Scientist: How does an antibody grip a surface where aromatic rings and methionines lie among acidic side chains, many of them on loops? It has to cover the greasy groups without stranding the charges. Our target is an AsnC/Lrp ligand binding domain-containing transcription regulator from unclassified Theionarchaea, possibly just one domain of it.

The target sequence is: MNYYFMLYAYILLTVRIGMLKQVLDQVKSMEEVVTAEAITGPYDMIVYVAVDGLTQLTDTLLHKIGKVDGITETLTLVAVEL

The starting antibody Fv is: VH: QVQLQESGPGLVKPSETLSLTCTVSGFIMRANPYHWVRQAPGKGLEWLGVIMHKGKTFYNTPFTSRLTISVDTSKNQFSLKLSSVTAADTAVYYCARDEFNAIDHWGQGTLVTVSS VL: EIVLTQSPDFQSVTPKEKVTITCRASQSVDSRLHWYQQKPDQSPKLLIKHASTLQSGIPSRFSGSGSGTDFTLTINSLEAEDAATYYCQQSLRVPLTFGQGTKLEIK

A model of the two together, with the target as the first chain:
Amino acid sequence: MNYYFMLYAYILLTVRIGMLKQVLDQVKSMEEVVTAEAITGPYDMIVYVAVDGLTQLTDTLLHKIGKVDGITETLTLVAVEL
Amino acid sequence: QVQLQESGPGLVKPSETLSLTCTVSGFIMRANPYHWVRQAPGKGLEWLGVIMHKGKTFYNTPFTSRLTISVDTSKNQFSLKLSSVTAADTAVYYCARDEFNAIDHWGQGTLVTVSS
Amino acid sequence: EIVLTQSPDFQSVTPKEKVTITCRASQSVDSRLHWYQQKPDQSPKLLIKHASTLQSGIPSRFSGSGSGTDFTLTINSLEAEDAATYYCQQSLRVPLTFGQGTKLEIK
């Protein structure tokens, strides 16, 4: 039985020096990732993800994003509708 | 504002493929799901299917063998193909945008008549 | 498949009256129930999302309530422009489904 549910989140990443392109390419290839862009400021990359719920968000963070060599920190911001 | 517009032939012969395109304007197509819904003359709304980010689709059960929904994000378009049509497929076809699990924008609809 | 059954199928009402339309789901849809208005020859328009949240731009005379299987759309003081067909729709499970519709006419 498939739930129909969409949850959106932004994931801010810091990346080890010299690995930004490799991390960007790998992150862009993930099914859950809608967009990913290199940015300036305290983080190096912003990733916009769409998932069917918190379980898939957690799985994406731990088993996909968390497995990418070169990512040093993450901050997840769940989008809310106002 | 987000706007959706259906386009395609209004007349399709039986056994042929119904093909429609929805153009999304006023906003860049992002992670939002997009739906196709139809309404036969004088009848209620019937959900056909949805396409989600990276092309994942869900189809209503009666249509799983005949329906294809696809997306071209470079053109801000998504499309419907319904094969092997009959008179029962005559309807107004709507494209629609999903935002946070609710369909918040609908196209104006396009009537497709299946007739010889 | 989750079947949504609306009541009544149609209703003729006088302006300024309170109107109540119900939607019953064959199994729980939690709060994933939405209400649409469709005027003749027009596209549906979202009125209420997630059972009770008024969509931006919709007059405050419209309200929604309920959770689980029993839902209600209320129009607190009917206006002539509210003559339309109203649909509930669930978005908890695939396939997404609509109620059969409730047509409101003005006396």
């Amino acid at each position: 039985m498939n739930y129909y549910f969409m949850l959106y989140a932004y994931i801010l990443l810091t990346v080890r020096i010299g690995m930004l392109k490799q991390v960007l390419d790998q992150v862009k290839s993930m099914e859950e990732v809608v967009t990913a862009e290199a940015i300036t400021g305290p983080y190096d990359m912003i990733v916009y993800v769409a998932v069917d719920g918190l379980t898939q968000l957690t799985d994406t963070l731990l088993h996909k994003i968390g497995k990418v060599d070169g990512i040093t920190e993450t901050l997840t911001l769940v989008a809310v509708e106002l | 504002q987000v706007q959706l517009q259906e386009s395609g032939p209004g007349l399709v012969k039986p056994s042929e493929t119904l093909s429609l395109t929805c153009t999304v304007s006023g906003f860049i197509m992002r992670a939002n799901p997009y739906h196709w819904v139809r309404q036969a003359p004088g009848k209620g709304l019937e959900w056909l299917g949805v396409i989600m980010h990276k092309g994942k689709t869900f189809y209503n059960t009666p249509f799983t063998s005949r329906l294809t929904i696809s997306v071209d994000t470079s053109k801000n378009q998504f499309s419907l193909k319904l094969s092997s049509v009959t008179a029962a497929d005559t309807a107004v076809y709507y494209c629609a945008r999903d935002e946070f699990n609710a369909i918040d924008h609908w196209g104006q609809g396009t009537l497709v008549t299946v007739s010889s | 498949e989750i079947v949504l059954t609306q009541s009544p199928d149609f209703q003729s009402v006088t302006p300024k009256e309170k109107v109540t339309i119900t939607c019953r789901a064959s199994q729980s849809v939690d709060s994933r129930l939405h209400w649409y208005q469709q005027k003749p020859d027009q596209s549906p328009k979202l009125l209420i999302k997630h059972a009770s949240t008024l969509q931006s731009g919709i007059p405050s005379r419209f309200s929604g309530s309920g959770s689980g299987t029993d839902f209600t759309l209320t129009i607190n003081s009917l206006e002539a422009e509210d003559a339309a067909t109203y649909y509930c729709q669930q978005s908890l499970r695939v396939p997404l489904t609509f109620g059969q519709g409730t047509k409101l006419e003005i006396k």

Colleague: Every structure and change in binding we discuss is computed, with nothing measured at the bench. Numbering runs sequentially along each chain instead of following an antibody convention. Each mutant is made from, and compared with, the best design so far, which I call the incumbent.

Scientist: What happens with heavy A31W, M52V and N101M, one in each heavy-chain binding loop?

Colleague: The combination is computed to be unfavorable. It adds bulk at 31, shortens 52 and removes an amide at 101, but neither the start nor the mutant has a reliable placement on the target, so contacts cannot explain it.

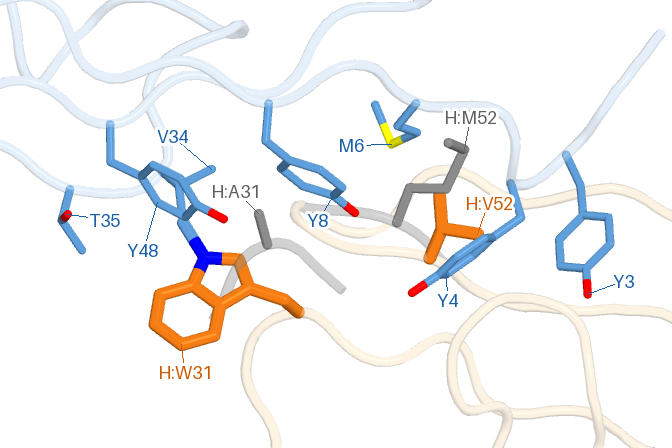
Heavy A31W and M52V near target Tyr4, Met6, Tyr8 and Val34, with old side chains gray, new ones orange and target residues blue. Each close-up shows one of several predicted models, with close polar atoms joined by dashes; the description keeps to bonds found in a majority of the models.

Scientist: And light L96V, in CDR-L3?

Colleague: That too is computed to be unfavorable. Valine is one carbon smaller than leucine, but with the binding geometry uncertain, I cannot point to a lost contact.

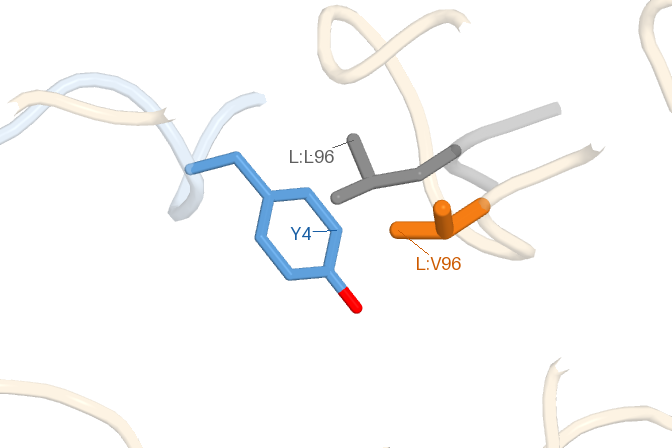
Light L96V beside target Tyr4.

Scientist: How about heavy K54N in CDR-H2, with F100V and N101V in CDR-H3?

Colleague: The prediction is unfavorable, so the start stays. A charge, a ring and an amide disappear together, and there is no dependable complex to show which matters.

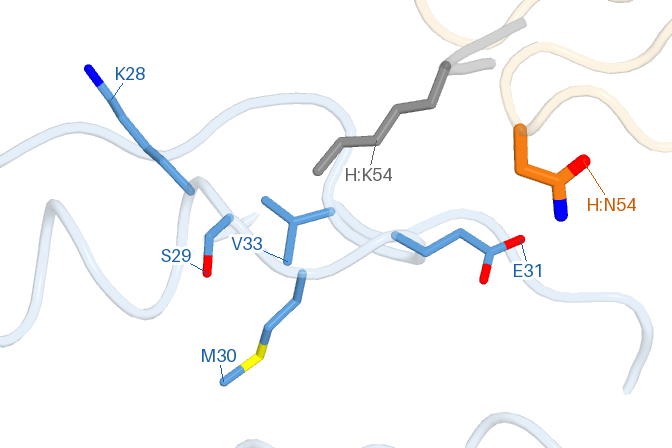
Heavy K54N with target Lys28, Ser29 and Glu31.

Scientist: What does light L92Q do in CDR-L3?

Colleague: It is computed to be about neutral and is not kept. Trading a hydrocarbon side chain for a polar one leaves the antibody's position just as unresolved.

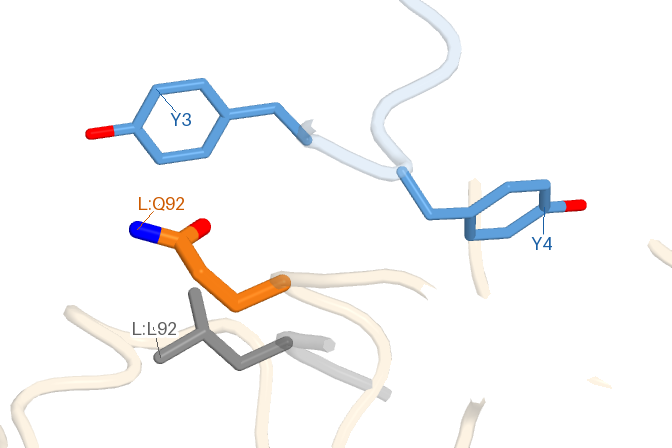
Light L92Q next to target Tyr3 and Tyr4.

Scientist: And heavy M52T, in CDR-H2?

Colleague: This edit is computed to be favorable, and the mutant becomes the incumbent. The antibody now takes a credible position, although heavy Thr52 only grazes target Met6. I infer that the small polar side chain lets neighboring residues settle against the target where methionine may get in the way.

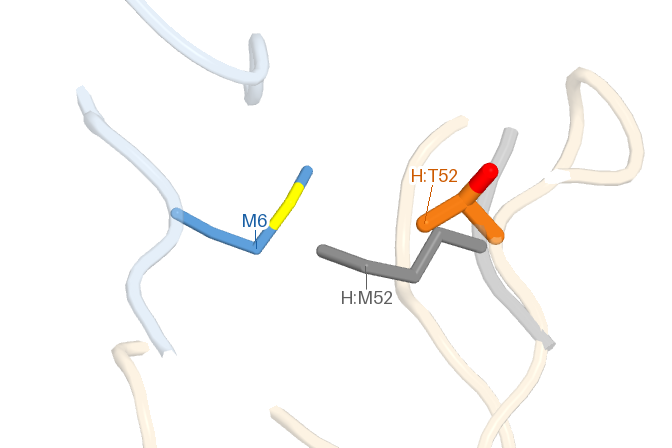
Heavy M52T near target Met6, with the old binder laid onto the new pose.

Scientist: What about heavy A31H in CDR-H1, with light D30S in CDR-L1 and R93S in CDR-L3?

Colleague: Together they are computed to be unfavorable, and the placement becomes uncertain again. In the incumbent, heavy Ala31 makes a backbone-to-backbone hydrogen bond with target Glu31 and nestles against Glu32 and Ala50. Light Arg93 touches target Met1 and hydrogen-bonds to Tyr3, while light Asp30 has no consistent partner. Either crowding at heavy 31 or losing the arginine's contacts could be responsible.

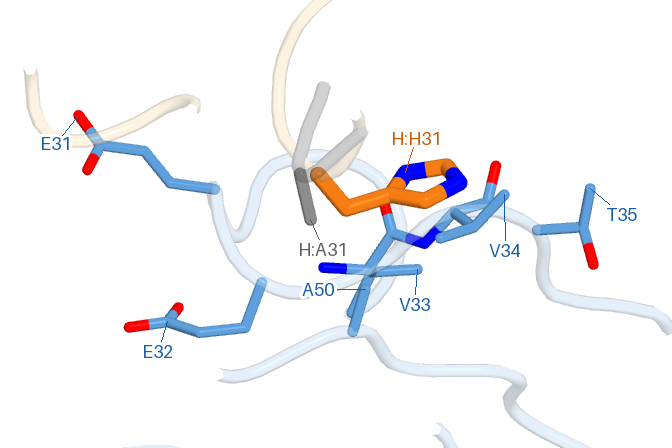
Heavy A31H, overlaid on the earlier design's pose, with target Glu31, Glu32, Val34 and Ala50.

Scientist: Suppose we take heavy P33A and H53L with light L96D.

Colleague: The computed effect is unfavorable, with no clear binding arrangement. All three original residues touch the target: heavy Pro33 at Met6, heavy His53 at Glu31, and light Leu96 at Tyr4. Burying aspartate against that ring is plausibly costly, though this mutant cannot separate the edits.

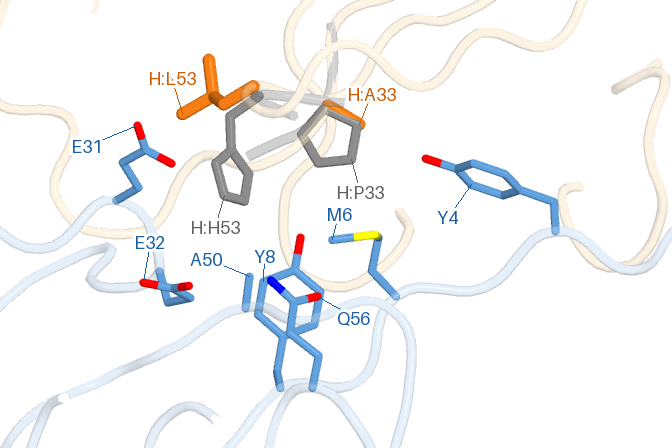
Heavy H53L and P33A, overlaid on the earlier design's pose, near target Tyr4, Met6 and Glu31.

Scientist: How do heavy F58P in CDR-H2 and light S91T and R93F in CDR-L3 fare?

Colleague: They are computed to be strongly favorable, and all three carry forward. Light Phe93 lies against target Met1 and Tyr3 as arginine does, minus the hydrogen bond, and light 91 still only brushes Tyr4. Heavy Pro58 gives up phenylalanine's contact with target Tyr4, while heavy His35 gains a hydrogen bond to that tyrosine and heavy Lys56 a salt bridge to target Asp52. Heavy His53 leaves target Glu31, and heavy Lys54 escapes the like charge of target Lys64. The benefit may come from this broader resettling.

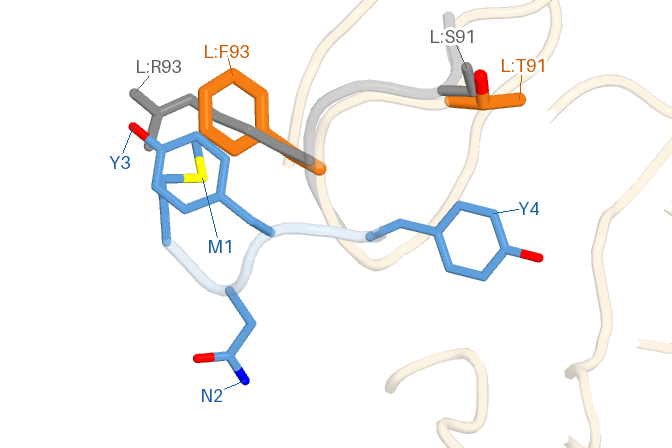
Light R93F and S91T alongside target Met1, Asn2, Tyr3 and Tyr4.

Scientist: What of heavy F100Y, which adds a hydroxyl in CDR-H3?

Colleague: It comes out as unfavorable in the computation. Both residues rest against target Tyr8, Ala79 and Glu81 and bond to Tyr8 through their backbone. Tyrosine even adds a hydrogen bond to the backbone of target Val80, so the contacts do not explain the decline. Perhaps that bond fails to repay stripping water from the hydroxyl.

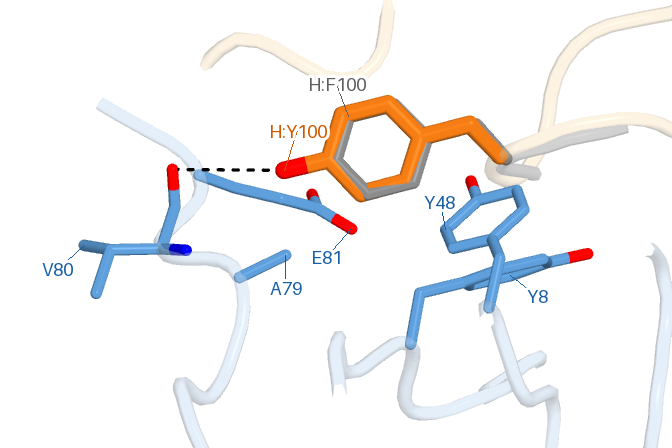
Heavy F100Y among target Tyr8, Ala79, Val80 and Glu81.

Scientist: And heavy R30S, in CDR-H1?

Colleague: That single edit is computed to be strongly unfavorable. Heavy Arg30 hydrogen-bonds to the backbone of target Lys28 and Val33 and leans on Glu31, whereas serine holds nothing steadily. Heavy Phe27 also loses target Val34, and heavy Ala31 loses its backbone bond. Arginine's reach seems to hold this loop against the target.

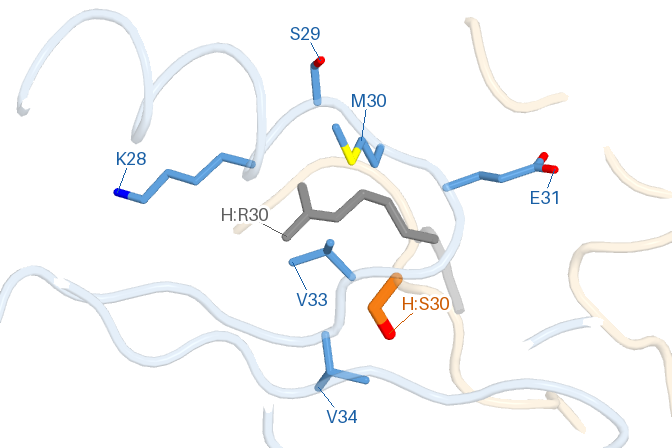
Heavy R30S with target Lys28, Glu31, Val33 and Val34.

Scientist: What follows from heavy A31H, N32L and F100E?

Colleague: A sharply unfavorable prediction, with no trustworthy placement. Heavy Asn32 only skims target Tyr8 and Val34, but the other edits disturb Ala31's close fit and put a charge where Phe100 meets target Tyr8, Ala79 and Glu81. Repulsion from that glutamate is one possible cause.

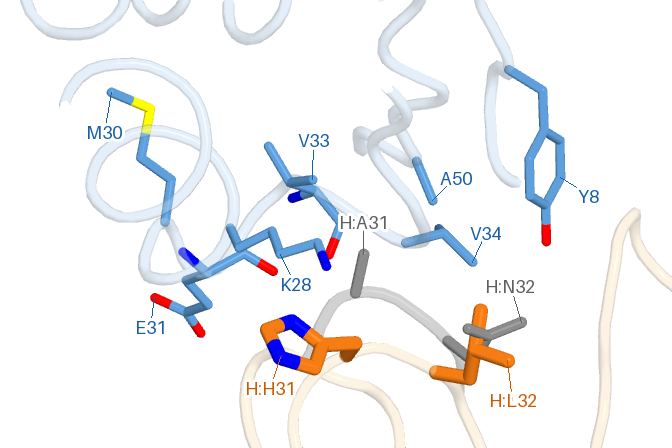
Heavy A31H and N32L near target Tyr8, Glu31 and Val34.

Scientist: How about heavy D98W, in CDR-H3?

Colleague: It is computed to be very unfavorable. Heavy Asp98 touches and hydrogen-bonds to target Tyr4, and with tryptophan no convincing complex remains. The large ring probably both removes a hydrogen-bond acceptor and crowds the tyrosine.

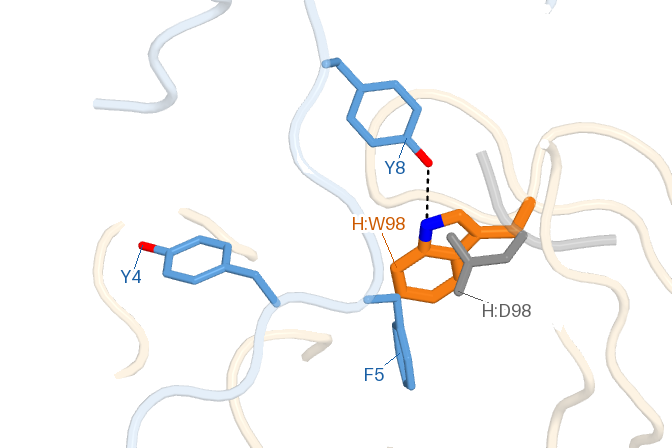
Heavy D98W beside target Tyr4, Phe5 and Tyr8.

Scientist: And heavy N32L and N101Y, with light V94Y in CDR-L3?

Colleague: This set is computed to be favorable and gives the new incumbent. Heavy Leu32 makes hydrophobic contact with target Val34. Heavy Tyr101 keeps asparagine's hydrogen bond to the target Met6 backbone, trading Met6 packing and a Glu81 hydrogen bond for contact across Tyr4, Phe5, Tyr8 and Glu81. Light Tyr94 keeps its backbone bond to target Asn2 and extends its packing from Tyr4 to Asn2 and Tyr3.

Elsewhere, heavy His53 regains target Glu31 and light Thr91 settles on Tyr4, while heavy Val50 leaves Tyr4, and heavy Phe100 and light His50 leave Glu81. Fuller coverage of nonpolar surface may explain the net gain.

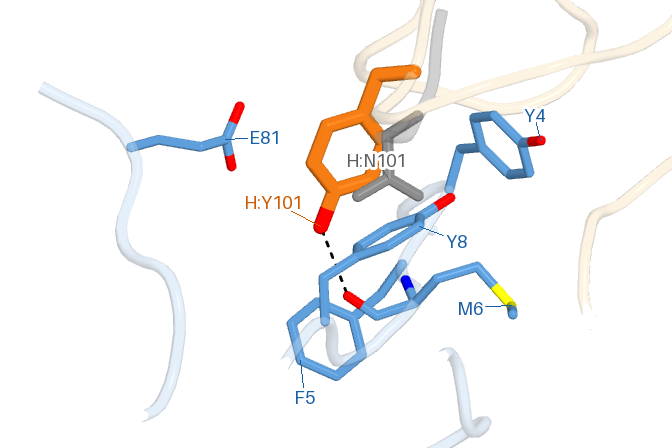
Heavy N101Y amid target Tyr4, Phe5, Met6, Tyr8 and Glu81.

Scientist: What if heavy A31H and H53L accompany the reversal Y101N?

Colleague: The computed result is strongly unfavorable. Heavy His31 touches target Val34 but loses alanine's bond to Glu31 and contact with Glu32, and heavy Leu53 lets go of Glu31. Heavy Asn101 recovers its bond to target Glu81, which light His50 touches again, but no longer covers Phe5 or Tyr8. Two patches suffer at once, so I cannot single out an edit.

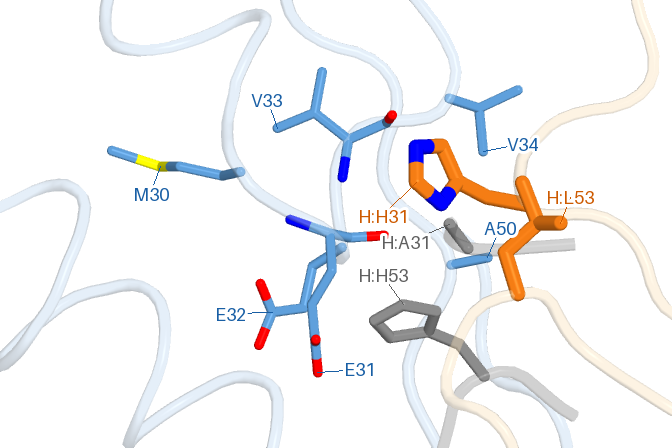
Heavy A31H and H53L with target Glu31, Glu32 and Val34.

Scientist: How do heavy T52R, H53L and F100E compare?

Colleague: They are computed to be unfavorable by a wide margin, despite new polar contacts. Heavy Arg52 reaches target Met6, the Phe5 backbone and Asp52, forming a salt bridge there, and heavy Leu53 retains Glu31. Heavy Glu100 stays on target Tyr8 and bonds to Tyr48, but loses Ala79, while heavy Glu99 loses its own Tyr48 bond. Heavy Lys54 pairs with target Glu32 yet approaches Lys64, and CDR-H1 sheds contacts with target Val34 and Glu31. The new bonds apparently come at the expense of the existing fit.

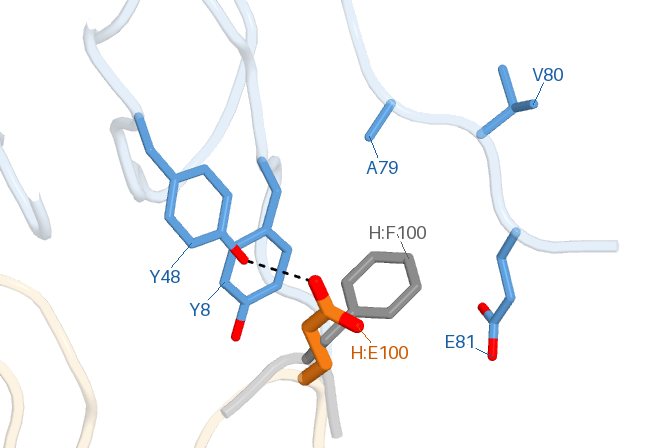
Heavy F100E near target Tyr8, Tyr48, Ala79 and Glu81.

Scientist: And heavy A31H with F100G and Y101N?

Colleague: Again the prediction is strongly unfavorable. Here heavy His31 hydrogen-bonds to the backbone of target Met30, Glu31 and Val33, heavy His53 shifts from Glu31 to Met6, and the light chain picks up target Glu81 and Leu82. But CDR-H3 loses both rings and their packing against the target's aromatic residues and Ala79. The extra hydrogen bonds seem unable to compensate.

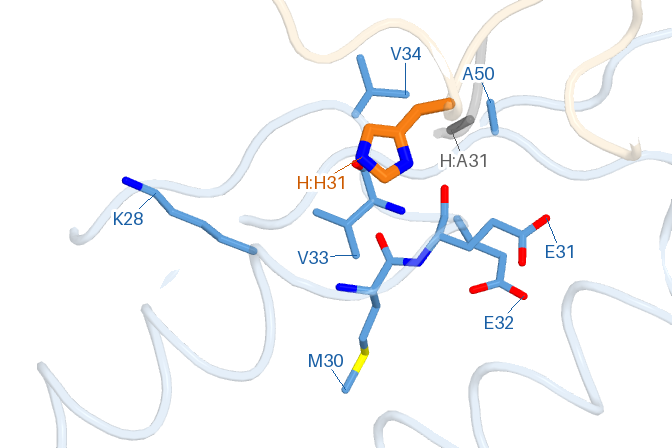
Heavy A31H beside target Met30, Glu31, Val33 and Val34.

Scientist: What does the reversal light Y94V do alone?

Colleague: It is computed to be roughly neutral, and the incumbent keeps tyrosine. Valine preserves the backbone bond to target Asn2 and the Tyr4 contact, losing the packing on Asn2 and Tyr3. Light Thr91 slips off target Tyr4 as heavy Tyr101 gains Met6. The ring looks dispensable, which suggests that the earlier gain comes from heavy N32L, N101Y or both.

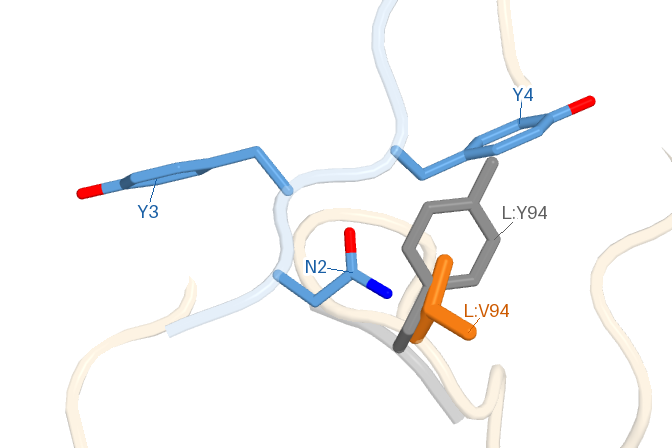
Light Y94V with target Asn2, Tyr3 and Tyr4.

Scientist: What about heavy D98G with light S31D and Y94F?

Colleague: That mutant is computed to be highly unfavorable and has no reliable placement. Glycine removes heavy Asp98's hydrogen bond to target Tyr4. Light Ser31, in CDR-L1, merely brushes target Leu82, and light 94 tolerates valine, so I suspect D98G most, although it is not isolated here.

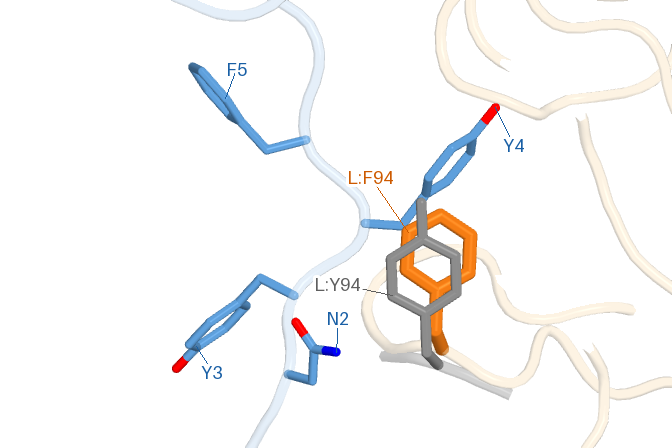
Light Y94F, overlaid on the earlier design's pose, near target Asn2, Tyr3, Tyr4 and Phe5.

Scientist: Which design comes out best overall?

Colleague: The one carrying heavy N32L, M52T, F58P and N101Y with light S91T, R93F and V94Y. Its binding is computed to be far more favorable than the start's, with moderate confidence in the modelled interface.

Its sequence is: VH: QVQLQESGPGLVKPSETLSLTCTVSGFIMRALPYHWVRQAPGKGLEWLGVITHKGKTPYNTPFTSRLTISVDTSKNQFSLKLSSVTAADTAVYYCARDEFYAIDHWGQGTLVTVSS VL: EIVLTQSPDFQSVTPKEKVTITCRASQSVDSRLHWYQQKPDQSPKLLIKHASTLQSGIPSRFSGSGSGTDFTLTINSLEAEDAATYYCQQTLFYPLTFGQGTKLEIK

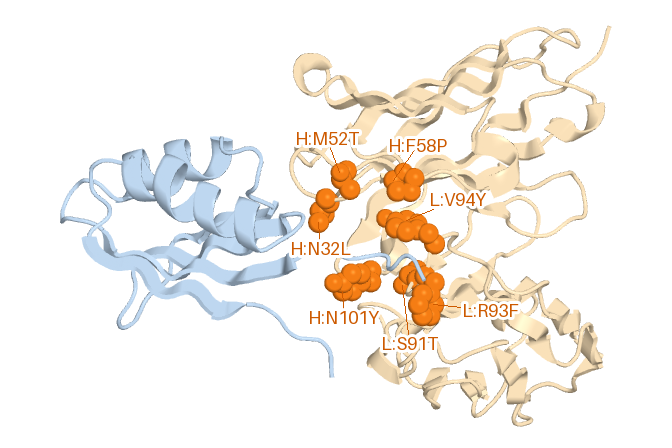
The whole final complex, with the target pale blue, the binder pale orange and side chains that differ from the start as orange spheres.

Scientist: So what does this target want from a binder?

Colleague: The predictions favor surrounding target Tyr4 with hydrogen-bond partners, heavy His35 and Asp98, and with packing from light Thr91 and Leu96. Light 92 and 94 pair with the target's N-terminal backbone, while light Phe93 covers Met1 and Tyr3. Rings at heavy 100 and 101 suit the patch around target Tyr8. In CDR-H1, the favored pattern is a long Arg30, a small Ala31 against target Glu31, and a hydrophobic Leu32 on target Val34. Heavy 52 does best as a compact threonine, and heavy Lys56 and light Arg32 balance target Asp52 and Glu81.

The predictions argue against serine at heavy 30, replacing heavy Asp98, and even an added hydroxyl on heavy Phe100. Bulk at heavy 31 and leucine at heavy 53 also look risky, though they appear only in combinations. Extra hydrogen bonds or salt bridges are not favored when they come with a loss of the packing already in place.